User: The target is a SpoVT-AbrB domain-containing protein from Thermococcaceae.

Target sequence: MDVLAKFHTTVHRIGRIIIPAGTRKFYGIEQGDFVEIKIVKYEGEEPKEGTFTARVGEQGSVIIPKALRDVIGIKPGEVIEVLLLGHYKPRN

Starting nanobody, numbered sequentially along the chain: EVQLVESGGGLVQPGGSLRLSCAASGFTVRTYTMGWFRQAPGQEREFVAAIIPYDGSTDYSDSAEGRFTISRDNAKNTVYLQMNSLKPEDTGVYFCARRGSSVRGPAVPVWGQGTQVTVSS

Co-folded model of the target and the binder:
């Protein structure tokens, strides 16, 4: 699977992360679109990672599912690596 | 026949500057979102900067903000990346890219071949 873009971002309250504006503008990602995302947290020798699909909210926000945050151990304030894997428009 | 050709990479000391160029053919750079990405060995391609059609507004990654400037010369159909205050972390292959356009099917970006930037000391 090709990675469209890598970026690092801070995890906010409720698992909110922001897709950077430049990345969104380059790929034409808008509010209401869906993104496929892989997140990576480096901890010790082995990274913890997970993949999810999320709807893009205001200002490029997406929410990391709680179940995934619990498994990886993601807490607000942490900087994580994000891999954008795909994006698509909502269905009608 | 759409092509992007990057140039201007090289070896530079920390704190130095380089200007990358991206000569475009087969389309007009003014009418597309253009961007720069970089890739270190063994890493995924990372967004650096974008310039928007027509009005030319720009966006940067956190690591590039304040140090790098994307610009374009519409008469030469060329996009630039001015890189100042270079750090070893900036080492990698820099790719010029055009945002994909989709009439039908997936919008696939057009990529250049890349130009190597090495910041070492």
């Amino acid at each position: 699977m090709d990675v469209l873009a890598k970026f690092h971002t801070t995890v906010h309250r409720i698992g909110r992360i922001i897709i950077p504006a430049g990345t969104r503008k380059f790929y034409g990602i808008e509010q209401g679109d869906f993104v496929e995302i892989k997140i990576v947290k480096y901890e010790g020798e082995e990274p913890k990672e997970g993949t999810f699909t999320a709807r893009v909210g205001e200002q490029g926000s997406v929410i990391i599912p709680k179940a995934l945050r619990d498994v990886i151990g993601i807490k607000p304030g942490e900087v994580i690596e994000v891999l954008l894997l795909g994006h698509y428009k909502p269905r009608n | 026949e759409v092509q992007l050709v990057e140039s201007g990479g090289g070896l530079v000391q920390p704190g130095g500057s380089l200007r990358l160029s991206c000569a475009a053919s087969g389309f007009t750079v003014r009418t597309y979102t253009m961007g720069w990405f970089r890739q270190a060995p063994g890493q995924e391609r990372e967004f650096v900067a974008a310039i928007i059609p027509y009005d030319g507004s720009t966006d940067y990654s956190d690591s590039a903000e304040g140090r790098f400037t994307i610009s374009r010369d519409n008469a030469k159909n060329t996009v630039y990346l001015q890189m100042n205050s270079l750090k070893p972390e900036d080492t990698g292959v820099y790719f010029c890219a055009r945002r994909g356009s989709s009439v039908r099917g997936p919008a696939v970006p057009v990529w250049g071949q890349g130009t190597q930037v090495t910041v070492s000391s």

Every structure and effect discussed here is a computed prediction, not a measurement.

If you try G35L/R98N in the binder, what outcome for binding do you anticipate?

Expert: A large predicted decline. Binder Gly35 in CDR1 and Arg98 in CDR3 only graze target Phe26, and the variant has no reliable placement on the target. Leucine may crowd the ring, but the two mutations are not separated here.

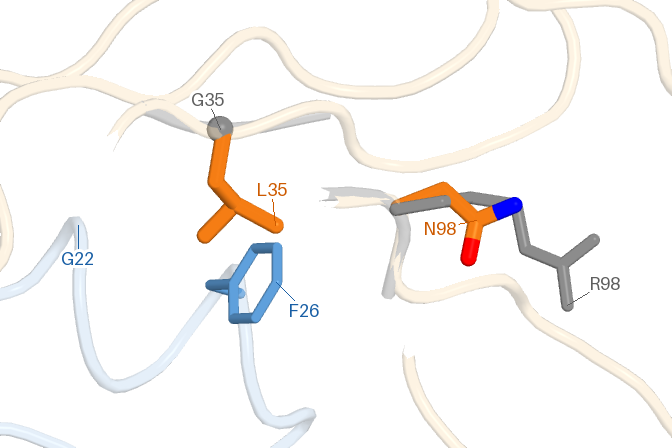
G35L/R98N overlaid on the parent pose near target Gly22 and Phe26, with old side chains gray, new ones orange and target residues blue. These views use one predicted model apiece and draw its polar contacts as dashes; the text goes by what most predictions agree on, which may be fewer bonds.

User: Which better describes the I52H variant: a stronger binder than the parent sequence, or a weaker one?

Expert: A stronger binder, by prediction, so I52H is carried forward. This CDR2 position rests against target Lys25 before and after, while binder Asp59 loses contact with target Ala21. A polar ring may suit the charged lysine better than a purely hydrocarbon side chain does.

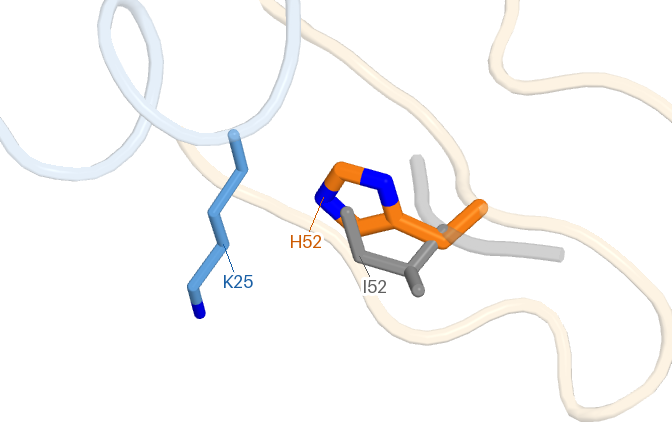
I52H beside target Lys25.

User: Would the G35I variant outcompete the new parent sequence for the target?

Expert: No, it is predicted to lose badly. Binder Gly35 lightly brushes target Phe26, and with isoleucine there, no convincing complex forms. As with leucine, the likely problem is bulk in a space that glycine leaves open.

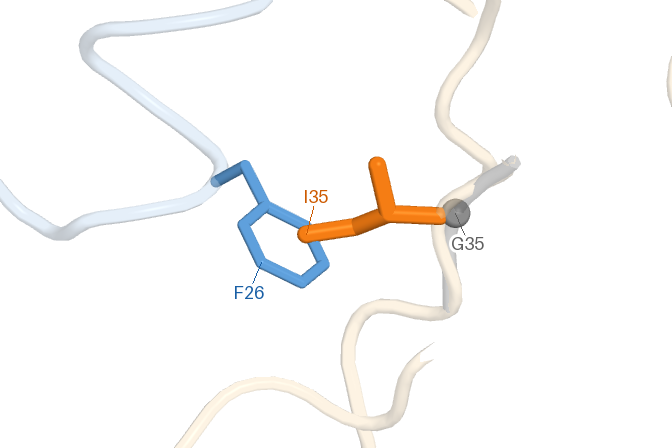
G35I overlaid on the parent pose, with target Phe26.

User: What do you anticipate from S101Y/V108E?

Expert: A decline in predicted binding. Neither of these binder CDR3 positions keeps a consistent contact with the target, before or after mutation, so the contacts do not explain the loss.

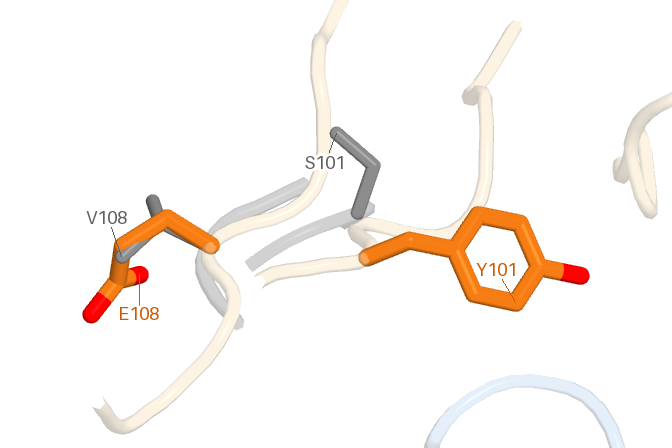
S101Y/V108E, with no target residue close enough to draw.

User: Is D59P a stronger or a weaker binder than the parent sequence?

Expert: A much weaker one, as modelled. Binder Asp59 in CDR2 lies against target Gly22 and Lys25 and forms a salt bridge with the lysine. The variant has no dependable pose, plausibly because proline removes that charge pairing and constrains the backbone.

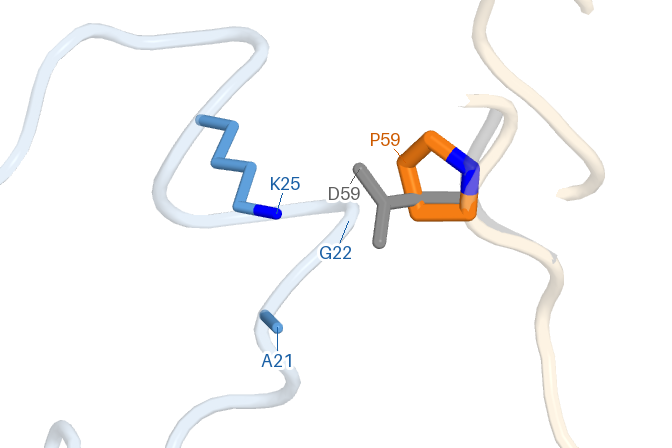
D59P overlaid on the parent pose, with target Ala21, Gly22 and Lys25.

User: Would H52F outcompete the parent sequence?

Expert: No, it is expected to fall far behind. Binder His52 leans on target Lys25, whereas the phenylalanine variant cannot be placed with confidence. Since isoleucine also supports a complex, hydrophobicity alone is an unlikely cause; the larger ring may simply fit poorly.

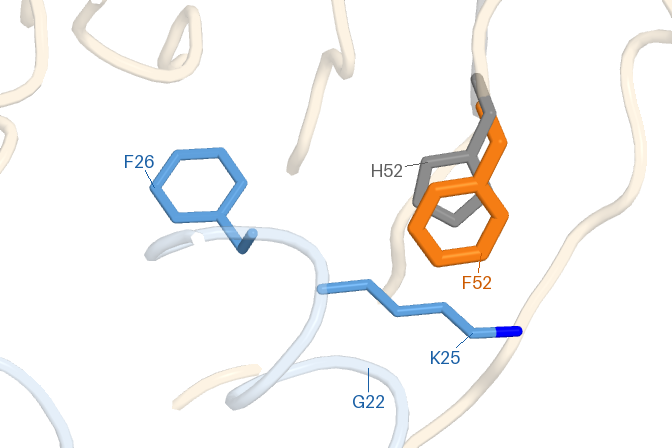
H52F with target Gly22, Lys25 and Phe26.

User: If the next step is D59Q/R98W, what happens to binding?

Expert: It is predicted to drop sharply, and the binding arrangement becomes uncertain. Neutral glutamine cannot reproduce the salt bridge from binder Asp59 to target Lys25, and tryptophan adds a broad ring where binder Arg98 skims target Phe26. Either could be responsible.

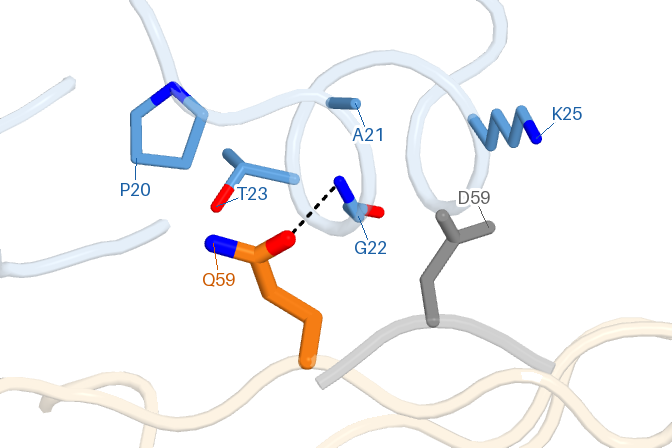
D59Q with target Pro20, Ala21, Gly22, Thr23 and Lys25.

User: Which describes R99L, stronger or weaker than the parent sequence?

Expert: Far weaker in the prediction. Binder Arg99 in CDR3 hydrogen-bonds to the backbone of target Lys25 and lies against target Phe26. The variant finds no settled position, which suggests that a nonpolar side chain cannot replace arginine's reach and hydrogen bonding.

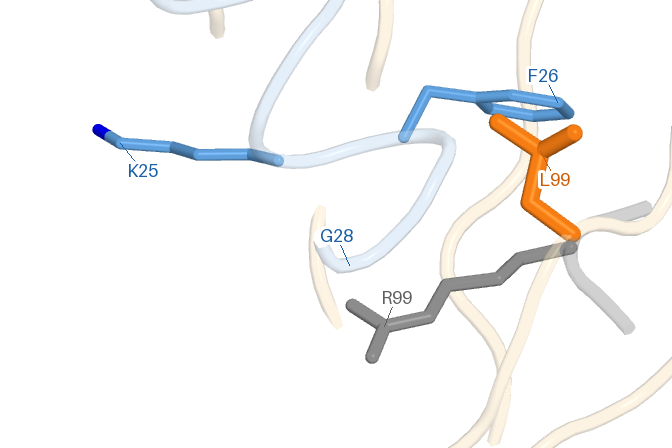
R99L overlaid on the parent pose, with target Lys25, Phe26 and Gly28.

User: Would G35A/D59P beat the parent sequence to the target?

Expert: No, it is predicted to lose heavily, with no well-defined complex. Binder Gly35 gains a methyl group near target Phe26, and binder Asp59 gives up the charge that pairs with target Lys25. D59P is very damaging alone, so this step cannot show whether alanine is tolerated.

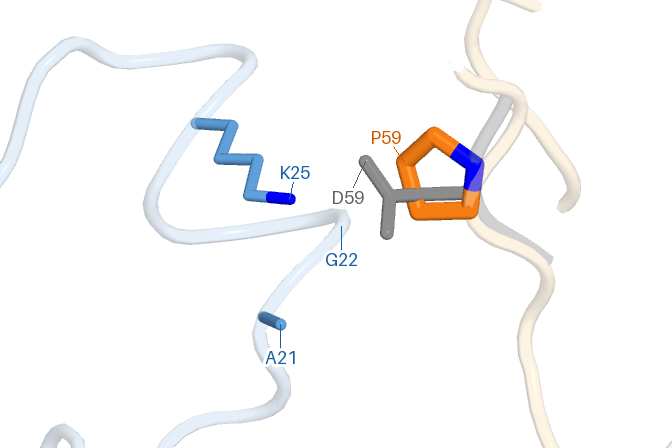
D59P overlaid on the parent pose near target Ala21, Gly22 and Lys25.

User: What outcome do you anticipate for T33V/P106T?

Expert: A large predicted improvement, and both mutations join the parent sequence. In CDR1, binder Val33 sits against target Phe26 as threonine does. In CDR3, binder Pro106 has no lasting contact, but Thr106 nestles against target Leu4 and Gly86. It also hydrogen-bonds to the backbone of target His87 through both its own backbone and its side chain.

Elsewhere, binder Phe47 gains contact with target Phe26, binder Arg99 adds a hydrogen bond to that residue's backbone, and binder Asp59 loses contact with target Gly22. Threonine offers a backbone NH and a hydroxyl that proline lacks, which may explain the gain, although neither mutation is tested alone.

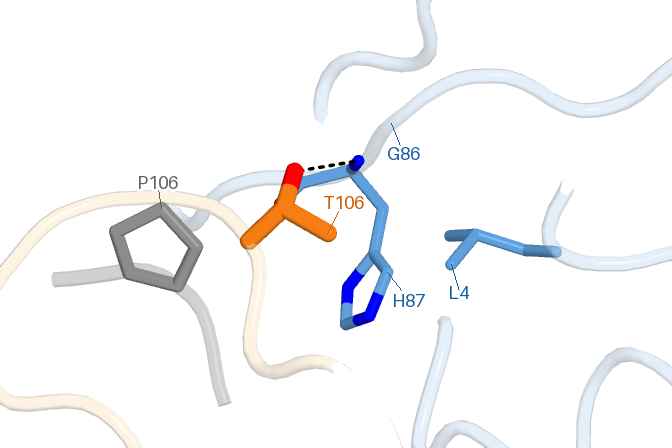
P106T with target Leu4, Gly86 and His87, the earlier binder overlaid on the variant's pose.

User: Is D59E/G105E stronger or weaker than this parent sequence?

Expert: Much weaker, by prediction, with no trustworthy pose. Glutamate keeps the charge of binder Asp59 but may be too long for the same pairing with target Lys25. Alternatively, it may not fit in place of binder Gly105, which grazes target His87 and Tyr88 from CDR3.

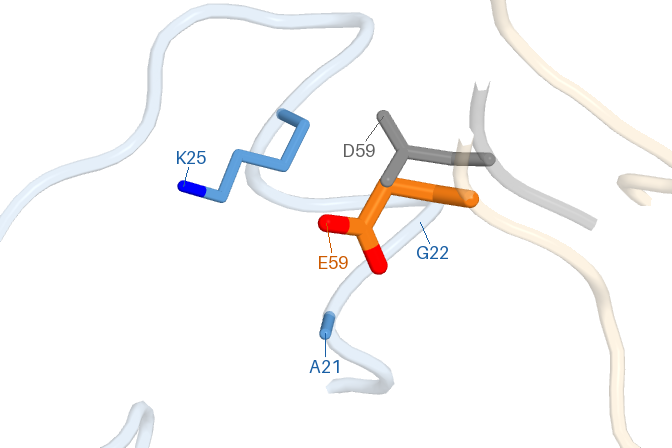
D59E with target Ala21, Gly22 and Lys25.

User: Would A97H outcompete the parent sequence?

Expert: No, it is expected to lose by a wide margin. Binder Ala97 in CDR3 sets its methyl group against target Phe26, and the histidine variant has no clear docking position. A ring probably overfills that space.

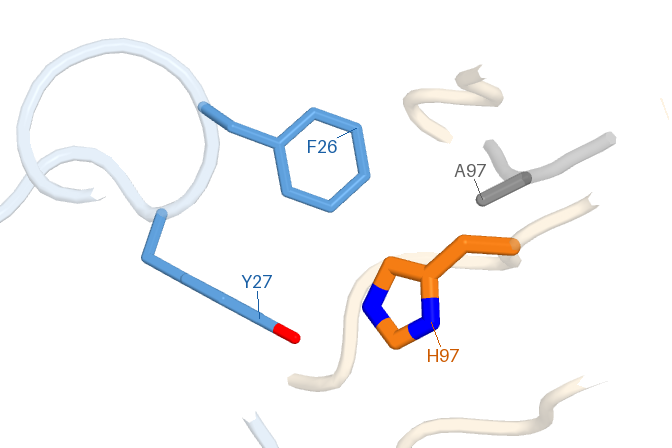
A97H beside target Phe26 and Tyr27.

User: If you try R99Y/T106R, what do you expect for binding?

Expert: A steep predicted decline, leaving the complex unresolved. Tyrosine is unlikely to reproduce the hydrogen bonds from binder Arg99 to the backbone of target Lys25 and Phe26. Replacing binder Thr106 also removes the hydroxyl that reaches target His87, so both changes may contribute.

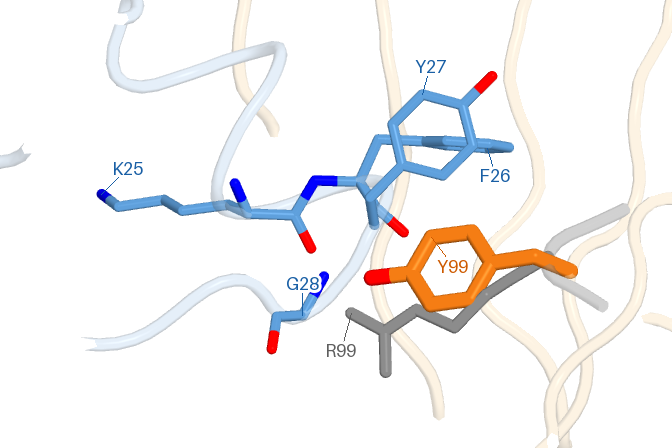
R99Y overlaid on the parent pose, with target Lys25, Phe26, Tyr27 and Gly28.

User: Does A97Y/G105Y make a stronger binder or a weaker one?

Expert: A far weaker one, as computed, without a reliable placement. Binder Ala97 touches target Phe26, and binder Gly105 brushes target His87 and Tyr88. Both become large aromatics. Crowding at binder position 97 would agree with A97H, but this step does not isolate it.

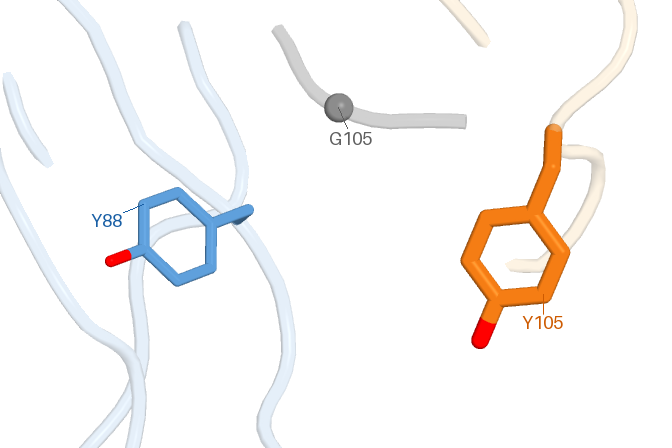
G105Y overlaid on the parent pose, with target Tyr88.

User: Would A50M/R99Y win the target from the parent sequence?

Expert: No, predicted binding is much poorer, and no credible pose emerges. Binder Ala50 in CDR2 just reaches target Phe26, so methionine may crowd it. Losing the hydrogen bonds from binder Arg99 to the target backbone could also be enough, as R99L suggests.

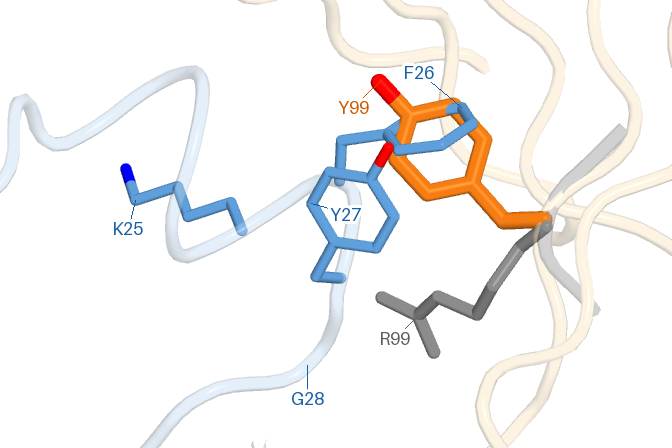
R99Y overlaid on the parent pose near target Lys25, Phe26, Tyr27 and Gly28.

User: What do you anticipate from Y54G/V103R?

Expert: An improvement in predicted binding, so both are kept. Binder position 54 in CDR2 makes no consistent contact as tyrosine or glycine. Neither does binder Val103 in CDR3, while Arg103 only grazes target Lys89. Binder Glu44 also loses contact with target Lys6. These changes do not explain the gain.

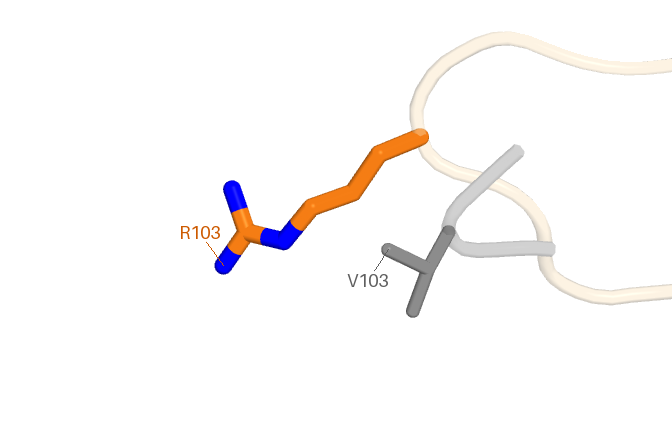
V103R, the earlier binder overlaid on the variant's pose, with no target residue close enough to draw.

User: Which sequence ranks highest overall, and what does this target want from a binder?

Expert: The T33V/I52H/Y54G/V103R/P106T variant ranks highest. It is predicted to bind far better than the start, with a confidently modelled interface.

Its sequence: EVQLVESGGGLVQPGGSLRLSCAASGFTVRTYVMGWFRQAPGQEREFVAAIHPGDGSTDYSDSAEGRFTISRDNAKNTVYLQMNSLKPEDTGVYFCARRGSSRRGTAVPVWGQGTQVTVSS

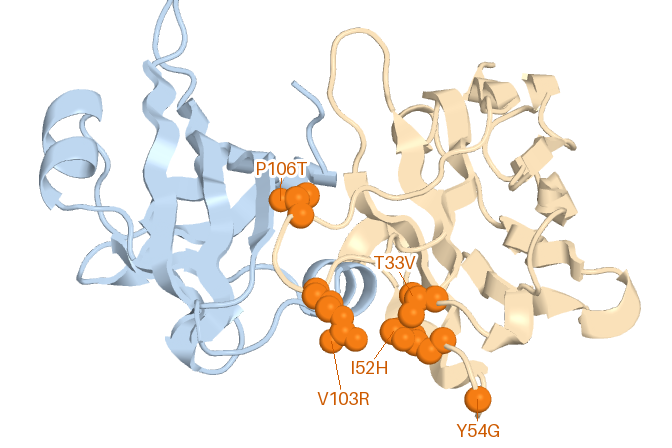
The whole final complex, with the target pale blue, the binder pale orange and side chains that differ from the start as orange spheres.

The predictions favor surrounding target Phe26 with nonpolar side chains: binder Val33, Phe37, Phe47, Pro109 and a small Ala97. Around target Lys25, they favor binder His52 for packing, Asp59 for a salt bridge and Arg99 for hydrogen bonds to the target backbone.

The favored design also pairs backbone with backbone, joining binder Arg45 to target Lys6, binder Arg104 to target Lys89 and binder Thr106 to target His87, where a small hydroxyl side chain adds another bond. In the binder framework, Gln43 and Glu46 meet target Lys6, and Glu44 lies against target Val3 and Leu83.

The predictions disfavor bulk at binder positions 35 and 97, phenylalanine at 52, proline at 59 and leucine at 99. Every variant that replaces binder Asp59 or Arg99 fares much worse, though most carry a second mutation, so keeping both is the best-supported choice.